# Design review: an antibody Fv against a bacterial sensory rhodopsin transducer

The binder covered a surface of the sensory rhodopsin transducer made mostly of β-strands, with a few loop residues alongside. Aliphatic side chains lay there among amides and charged groups.

Target sequence: MMVQEGNFTWVVPDGWLPPEGGEGDLINHESLMIMNTGAEQANLVIDIYFDDRPPVKGLAQIVEAERIKAIRLDKPEELGFRIPHATQYALRIRSNVKVIVQYGRMDVRQSNLAYYGTMAYPVN

Starting Fv: VH: EVQLVQSGAEVKKPGESLKISCKGSGYTFTNYWIGWVRQMPGKGLEWMGMIDADDSDIYYSEKFKVQVTISADKSISTAYLQWSSLKASDTAMYYCARTDFNKYFVMDYWGQGTLVTVSS VL: DIVMTQTPLSLSVTPGQPASISCRSSQSLQLGKNNLFVHWYLQKPGQSPQLLIYEGSKRFSGVPDRFSGSGSGTDFTLKISRVEAEDVGVYYCMQTLRAPTTFGQGTKVEIK

This is the structural model for those sequences.
Amino acid sequence: MMVQEGNFTWVVPDGWLPPEGGEGDLINHESLMIMNTGAEQANLVIDIYFDDRPPVKGLAQIVEAERIKAIRLDKPEELGFRIPHATQYALRIRSNVKVIVQYGRMDVRQSNLAYYGTMAYPVN
Amino acid sequence: EVQLVQSGAEVKKPGESLKISCKGSGYTFTNYWIGWVRQMPGKGLEWMGMIDADDSDIYYSEKFKVQVTISADKSISTAYLQWSSLKASDTAMYYCARTDFNKYFVMDYWGQGTLVTVSS
Amino acid sequence: DIVMTQTPLSLSVTPGQPASISCRSSQSLQLGKNNLFVHWYLQKPGQSPQLLIYEGSKRFSGVPDRFSGSGSGTDFTLKISRVEAEDVGVYYCMQTLRAPTTFGQGTKVEIK
């Protein structure tokens, strides 16, 4: 029997999609990574909050049982919404089953390259 | 048996306030959302928004966000749709529907509707 | 907002004959291979809408097997294999991939 691990709700309070940039194999982006360890499909909704405009709510996602999914936040065909570049935002991720959530940002506009990753914050 | 029972028909004048209700029974009210749908006379269905019956988090359609207030009182298993100042263009049938977050927000069971008529 | 476009808007069917209703979305409603964010409702005359098909092809409890849903991407179809008198009303497709939830314009089905 597979154990359902994680939480139903996660937040990432600090999203900022860098301006388009980078070359070769290194390009600017942000990713949301979701892990489903259980036997049931995870049905998720993502809400996007901004500091200067109303939220965009209700972006559906799924992660199959015993699978992961990486969502490029810079790709509207993956997320379901085009996040404006250089805009401060936050994410709320809700799921019908427990999942584990991680976030990352790659900003390679400068030669010393920057990568930032963190676990999302679980909310009881 | 899952039921959503809405308050009765209303006849109002422009500028008046109104609060209509939707009472759920036959299921655990706080495990679902309640959606509101408008149907203008002779027209199709328009989603107005939905509320999480457990924590009162609300998703509004942008069209309706400043026109109505959605609320819920989980202690009596009831959701509400409210206008502070009605307009003639608010004349419509208003439905509530049980909305299942776990099934991609499908609206599975619907109330009987509340006809709101606004005329001077 | 995702626009849902139904065709035809009106349909007259001889009893016992098949009927088919199309719904096209302005964006793909498919995530992965098998997850469709489109649902179908019937509103019979004088009644509230009732759920027929959810997630593209799944029949809701109590819905006769003459109703079936199919499609992928941006193109979805509701089929009634043999139309009966009780099937008259307006059929709506609805998407739930993104808020706000949006409906098609409706397809009125009548018996000839």

All structures and binding outcomes described here were computed, and none was measured. Binder residues carry H: or L: for the heavy or light chain, and unprefixed residues belong to the target. Numbering runs sequentially along each chain and follows no antibody scheme.

Each round compared one substitution with the reference, the best design up to that point. The first reference was the starting Fv, which could not be placed on the target with confidence.

## The heavy-chain loops and CDR-L1

In round 1, introducing H:p.Phe101Trp into CDR-H3 was predicted to improve binding. Where the phenylalanine design had no dependable placement, the tryptophan rested against Val45, Arg94 and Ser95. Its larger ring probably covered this strand surface more fully. The variant became the reference.

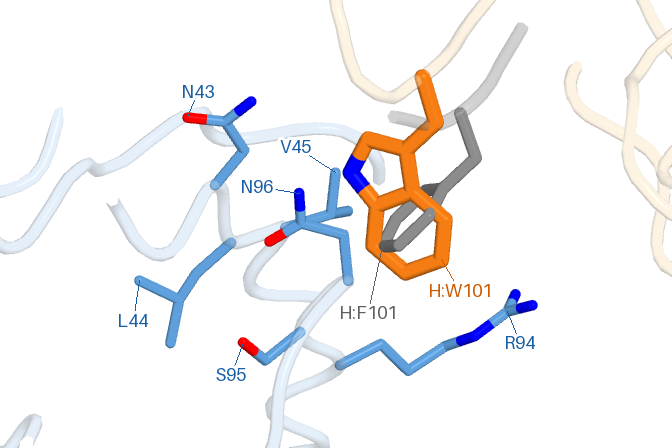
H:p.Phe101Trp near Val45, Arg94 and Ser95, with the old side chain in gray, the new one in orange and target residues in blue. Dashes in these pictures mark polar contacts in a single prediction; the description keeps to bonds found in a majority of the models.

Carrying L:p.Leu31Tyr in CDR-L1, the round 2 binder was impaired in predicted binding. The leucine had lain against Ala60 and Gln61, whereas the tyrosine variant could not be positioned reliably. A rigid ring may have been too bulky for the spot, and leucine stayed.

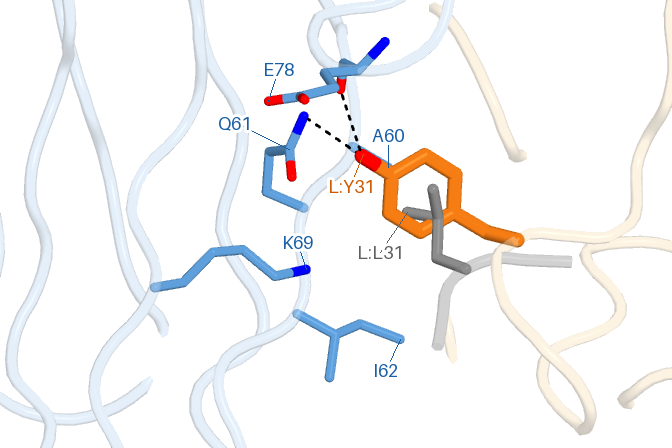
L:p.Leu31Tyr beside target residues Ala60, Gln61 and Ile62.

Against the reference, H:p.Tyr59Asp in round 3 was predicted to leave a far poorer binder. This CDR-H2 tyrosine had touched Val45, Lys57 and Gly58 and hydrogen-bonded to Asp47. With aspartate, no trustworthy complex emerged. Losing the ring and bringing a negative charge toward Asp47 were both plausible causes, and the substitution was dropped.

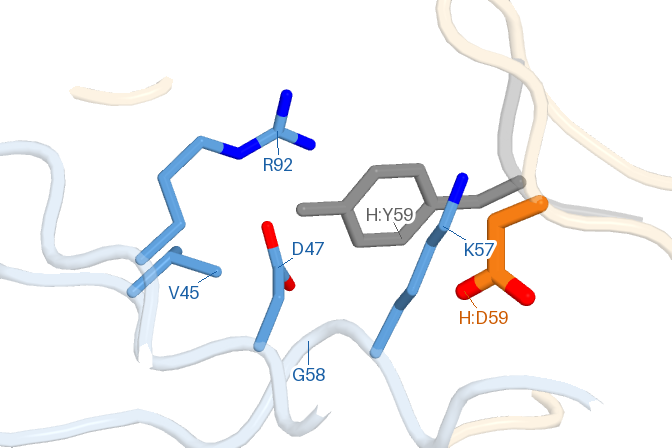
H:p.Tyr59Asp with the target's Val45, Asp47, Lys57 and Gly58.

With H:p.Trp101Tyr in round 4, the modelled hold on the target loosened. Tryptophan's contacts with Val45, Arg94 and Ser95 gave way to an uncertain placement. Since phenylalanine had also fallen short, the site appeared to need the breadth of an indole, which was retained.

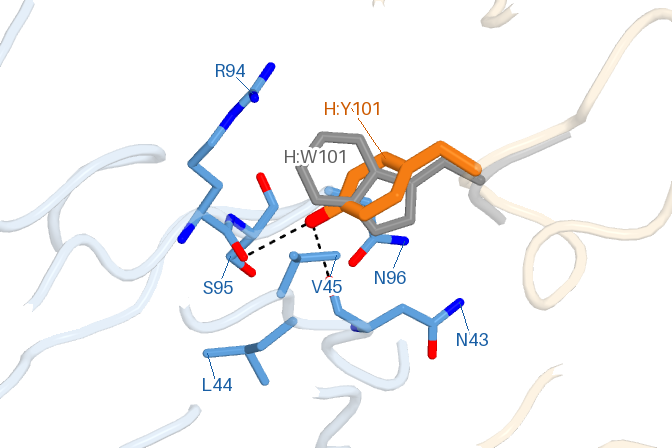
H:p.Trp101Tyr shown with Val45, Arg94 and Ser95 of the target.

In round 5, L:p.Asn35Gln seemed to do little to predicted binding. Both amides reached Ile62 from CDR-L1, but the longer glutamine lacked asparagine's hydrogen bond to Gln41. Elsewhere, H:Tyr59 gained packing against Asp47. The lost bond was perhaps minor or compensated, and the reference stood.

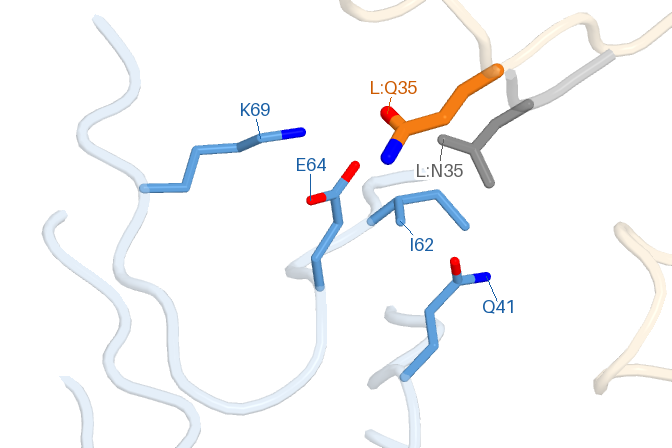
L:p.Asn35Gln near target residues Gln41 and Ile62.

## CDR-L3 along the strand and CDR-H2 at the arginines

Introducing L:p.Ala99Val in round 6 improved computed binding. The CDR-L3 alanine had only grazed Lys57 and Gly58, while valine sat against Gly58 and formed a main-chain hydrogen bond with it. β-branched residues favor an extended backbone, which may have helped the loop pair with the target strand.

Elsewhere, H:Tyr59 gained packing against Asp47, and H:Trp101 added a backbone hydrogen bond to Asn43 and contact with Asn96. The salt bridge from H:Asp57 to Lys57 disappeared, as did the hydrogen bond from L:Arg98 to the Gly80 backbone. Valine was carried forward.

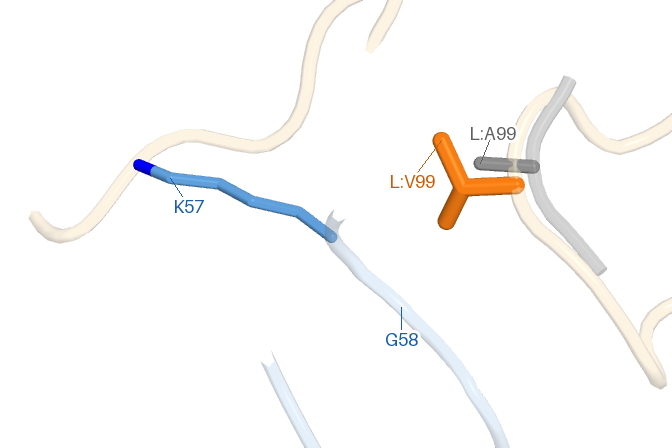
L:p.Ala99Val alongside the target's Lys57 and Gly58.

Carrying L:p.Val99Gln, the round 7 binder was expected to bind less well than the reference. Glutamine lost the main-chain bond and, like alanine, merely brushed Lys57 and Gly58. The H:Asp57 bridge to Lys57 returned, but H:Tyr59 lost packing with Asp47, H:Trp101 its backbone bond to Asn43, and L:Arg98 its contact with Leu59. Shape apparently mattered more than added length, and valine remained.

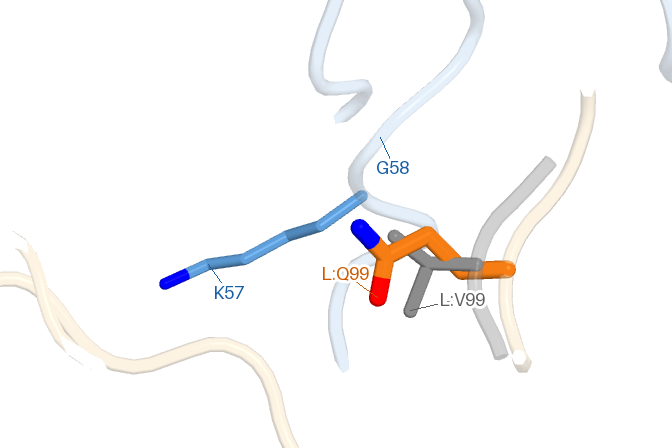
L:p.Val99Gln next to Lys57 and Gly58 of the target.

In round 8, H:p.Asp57Gln was predicted to leave binding about the same. The CDR-H2 aspartate had formed salt bridges with Arg92 and Arg94 but lay close to the like-charged Asp47. Glutamine hydrogen-bonded to Arg92 and still leaned on Arg94. Lost attraction may have been balanced by relief from repulsion. The reference kept aspartate.

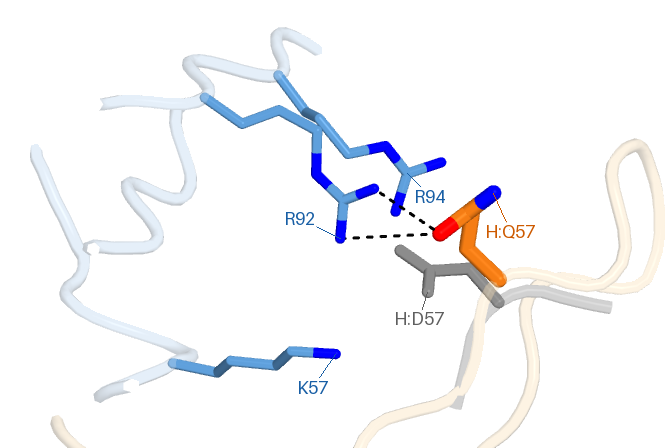
H:p.Asp57Gln among target residues Lys57, Arg92 and Arg94.

With L:p.Leu97Ile in round 9, the predicted hold tightened. Either residue made the same main-chain hydrogen bond from CDR-L3 to Ala60. L:Leu31 gained contact with Ala60, and L:Arg98 traded a hydrogen bond to the Ala60 backbone for one to that of Gly80. The residue's own contacts did not explain the gain, although β-branching might have steadied the loop. Isoleucine joined the reference.

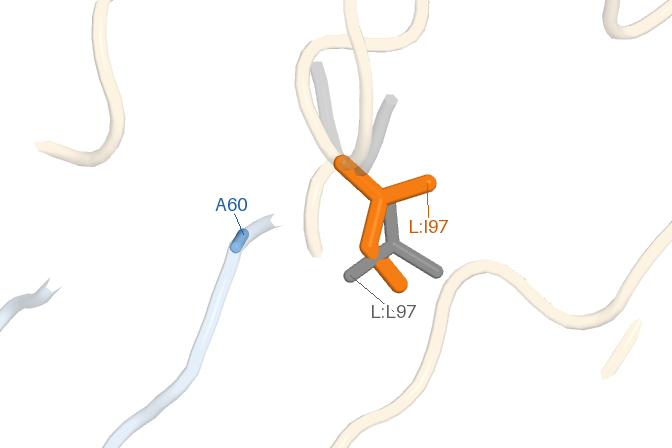
L:p.Leu97Ile beside the target's Ala60.

## The aromatic contacts around Val45

In round 10, H:p.Phe105Met seemed to make little difference to computed binding. The CDR-H3 phenylalanine had rested on Val45, which methionine scarcely reached. That contact was probably secondary, given that H:Tyr59 and H:Trp101 also covered the valine. Methionine was not adopted.

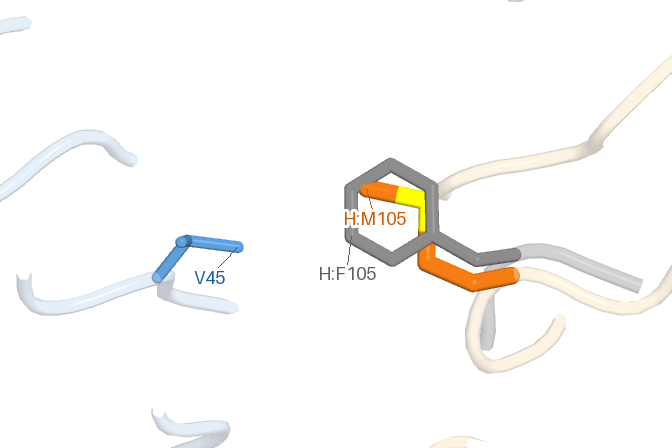
H:p.Phe105Met with target residue Val45.

Introducing H:p.Tyr59Glu in round 11 was predicted to weaken binding greatly. Tyrosine's packing against Val45, Asp47, Lys57 and Gly58 was lost, together with its hydrogen bond to Asp47. Glutamate formed salt bridges with Arg92 and Arg94 but put its charge near Asp47.

Meanwhile, H:Asp52 and H:Asp55 lost their bridges to Arg94, and H:Trp33 lost contact with it. The extra acid appeared to compete with existing partners for the same arginine. The reference was unchanged.

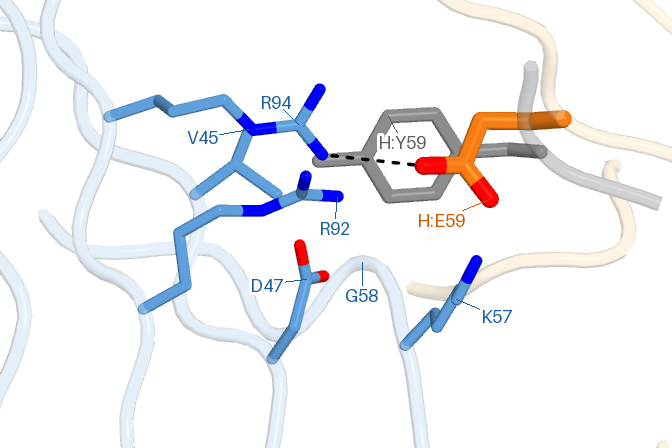
H:p.Tyr59Glu amid the target's Val45, Asp47, Arg92 and Arg94.

Carrying H:p.Tyr59Leu, the round 12 binder was severely impaired in predicted binding. No reliable arrangement replaced the tyrosine's packing and hydrogen bond. Because leucine is neutral, charge repulsion could not account for every loss at this position. The likelier common cause was removal of the ring and its hydroxyl, whose separate roles were untested. Tyrosine stayed.

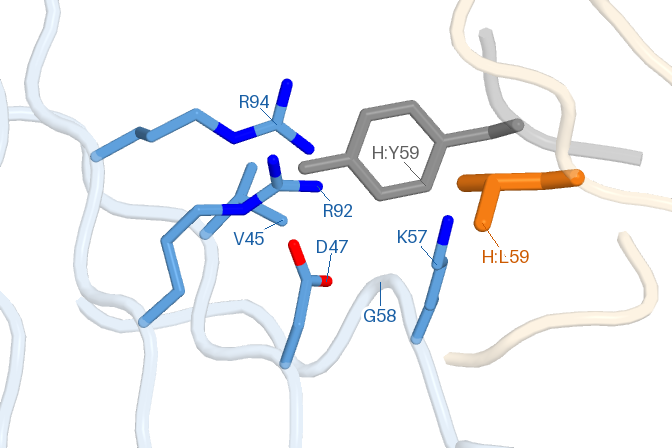
H:p.Tyr59Leu near Val45, Asp47, Lys57 and Gly58 of the target.

## CDR-H3 at the amide patch and the flank of CDR-L3

Against the reference, H:p.Asn102Thr in round 13 was predicted to give a much poorer binder. Threonine preserved this CDR-H3 position's backbone hydrogen bond to Asn43, but only packed against Asn96, to which asparagine had hydrogen-bonded.

H:Asp57 gained a salt bridge to Lys57, H:Tyr59 a hydrogen bond to Arg94, and L:Arg98 contact with Gly80. Packing was lost between H:Asp57 and Arg94, H:Tyr59 and Val45, and L:Phe37 and Ile62. The amide's bond may therefore have helped to seat the whole Fv, and asparagine was retained.

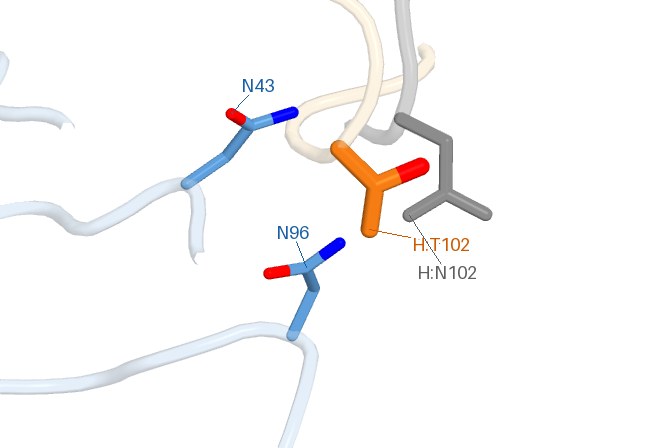
H:p.Asn102Thr with target residues Asn43 and Asn96.

With H:p.Tyr104His in round 14, the modelled hold was essentially unchanged. The CDR-H3 tyrosine had hydrogen-bonded to Gln41 and lain against Asn43 and Ile62. The smaller histidine only skimmed these residues, and L:Phe37 lost contact with Ile62. The contacts did not explain this tolerance, though it echoed the loss of a Gln41 bond in round 5. The reference kept tyrosine.

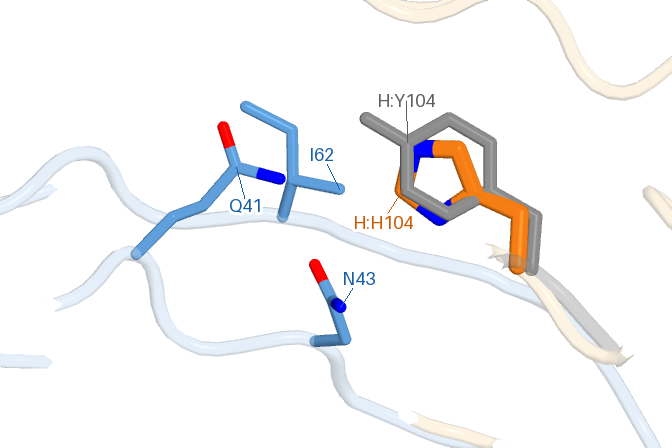
H:p.Tyr104His beside the target's Gln41, Asn43 and Ile62.

In round 15, L:p.Thr101Tyr seemed to help predicted binding. Neither residue at this CDR-L3 position touched the target consistently, and L:Arg98 lost its hydrogen bond to the Gly80 backbone. The contacts offered no explanation, although an indirect effect on loop support was possible. The substitution was kept.

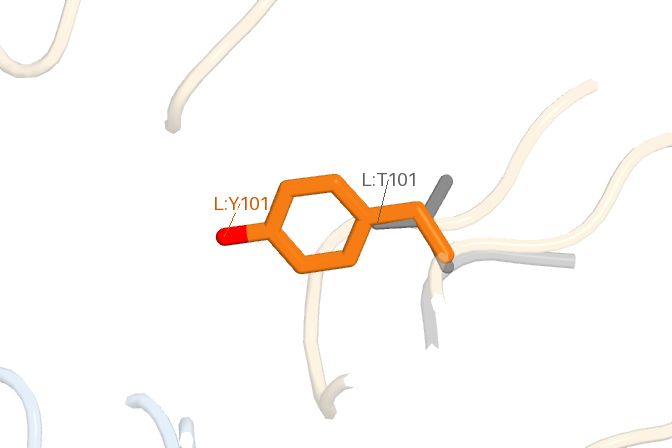
L:p.Thr101Tyr, with no target residue near enough to be drawn.

## The interface as a whole

The best design combined H:p.Phe101Trp + L:p.Leu97Ile + L:p.Ala99Val + L:p.Thr101Tyr. It was predicted to bind far better than the starting Fv, and its interface was modelled with confidence.

Best design: VH: EVQLVQSGAEVKKPGESLKISCKGSGYTFTNYWIGWVRQMPGKGLEWMGMIDADDSDIYYSEKFKVQVTISADKSISTAYLQWSSLKASDTAMYYCARTDWNKYFVMDYWGQGTLVTVSS VL: DIVMTQTPLSLSVTPGQPASISCRSSQSLQLGKNNLFVHWYLQKPGQSPQLLIYEGSKRFSGVPDRFSGSGSGTDFTLKISRVEAEDVGVYYCMQTIRVPYTFGQGTKVEIK

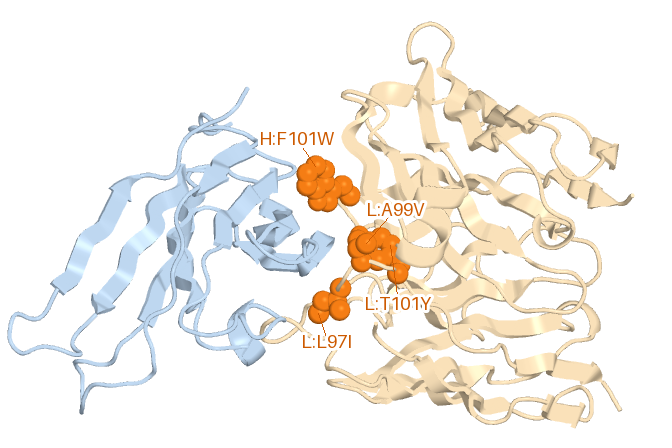
The whole complex, with the target in pale blue, the binder in pale orange and side chains that differ from the start as orange spheres.

The predictions favored an interface carried by tryptophan at H:101 across Val45, Arg94, Ser95 and Asn96, tyrosine at H:59 bonded to Asp47, and asparagine at H:102 bonded to Asn96. In CDR-L3, they favored β-branched aliphatic residues at L:97 and L:99, where the backbone paired with Ala60 and Gly58, and tyrosine at L:101 for unclear reasons. H:Asp52, H:Asp55 and H:Asp57 met Arg94, although H:57 tolerated glutamine. L:35, H:104 and H:105 each accepted the one alternative tried.

The predictions argued against smaller rings at H:101, tyrosine at L:31 and glutamine at L:99, and most strongly against threonine at H:102 and an acid or leucine at H:59.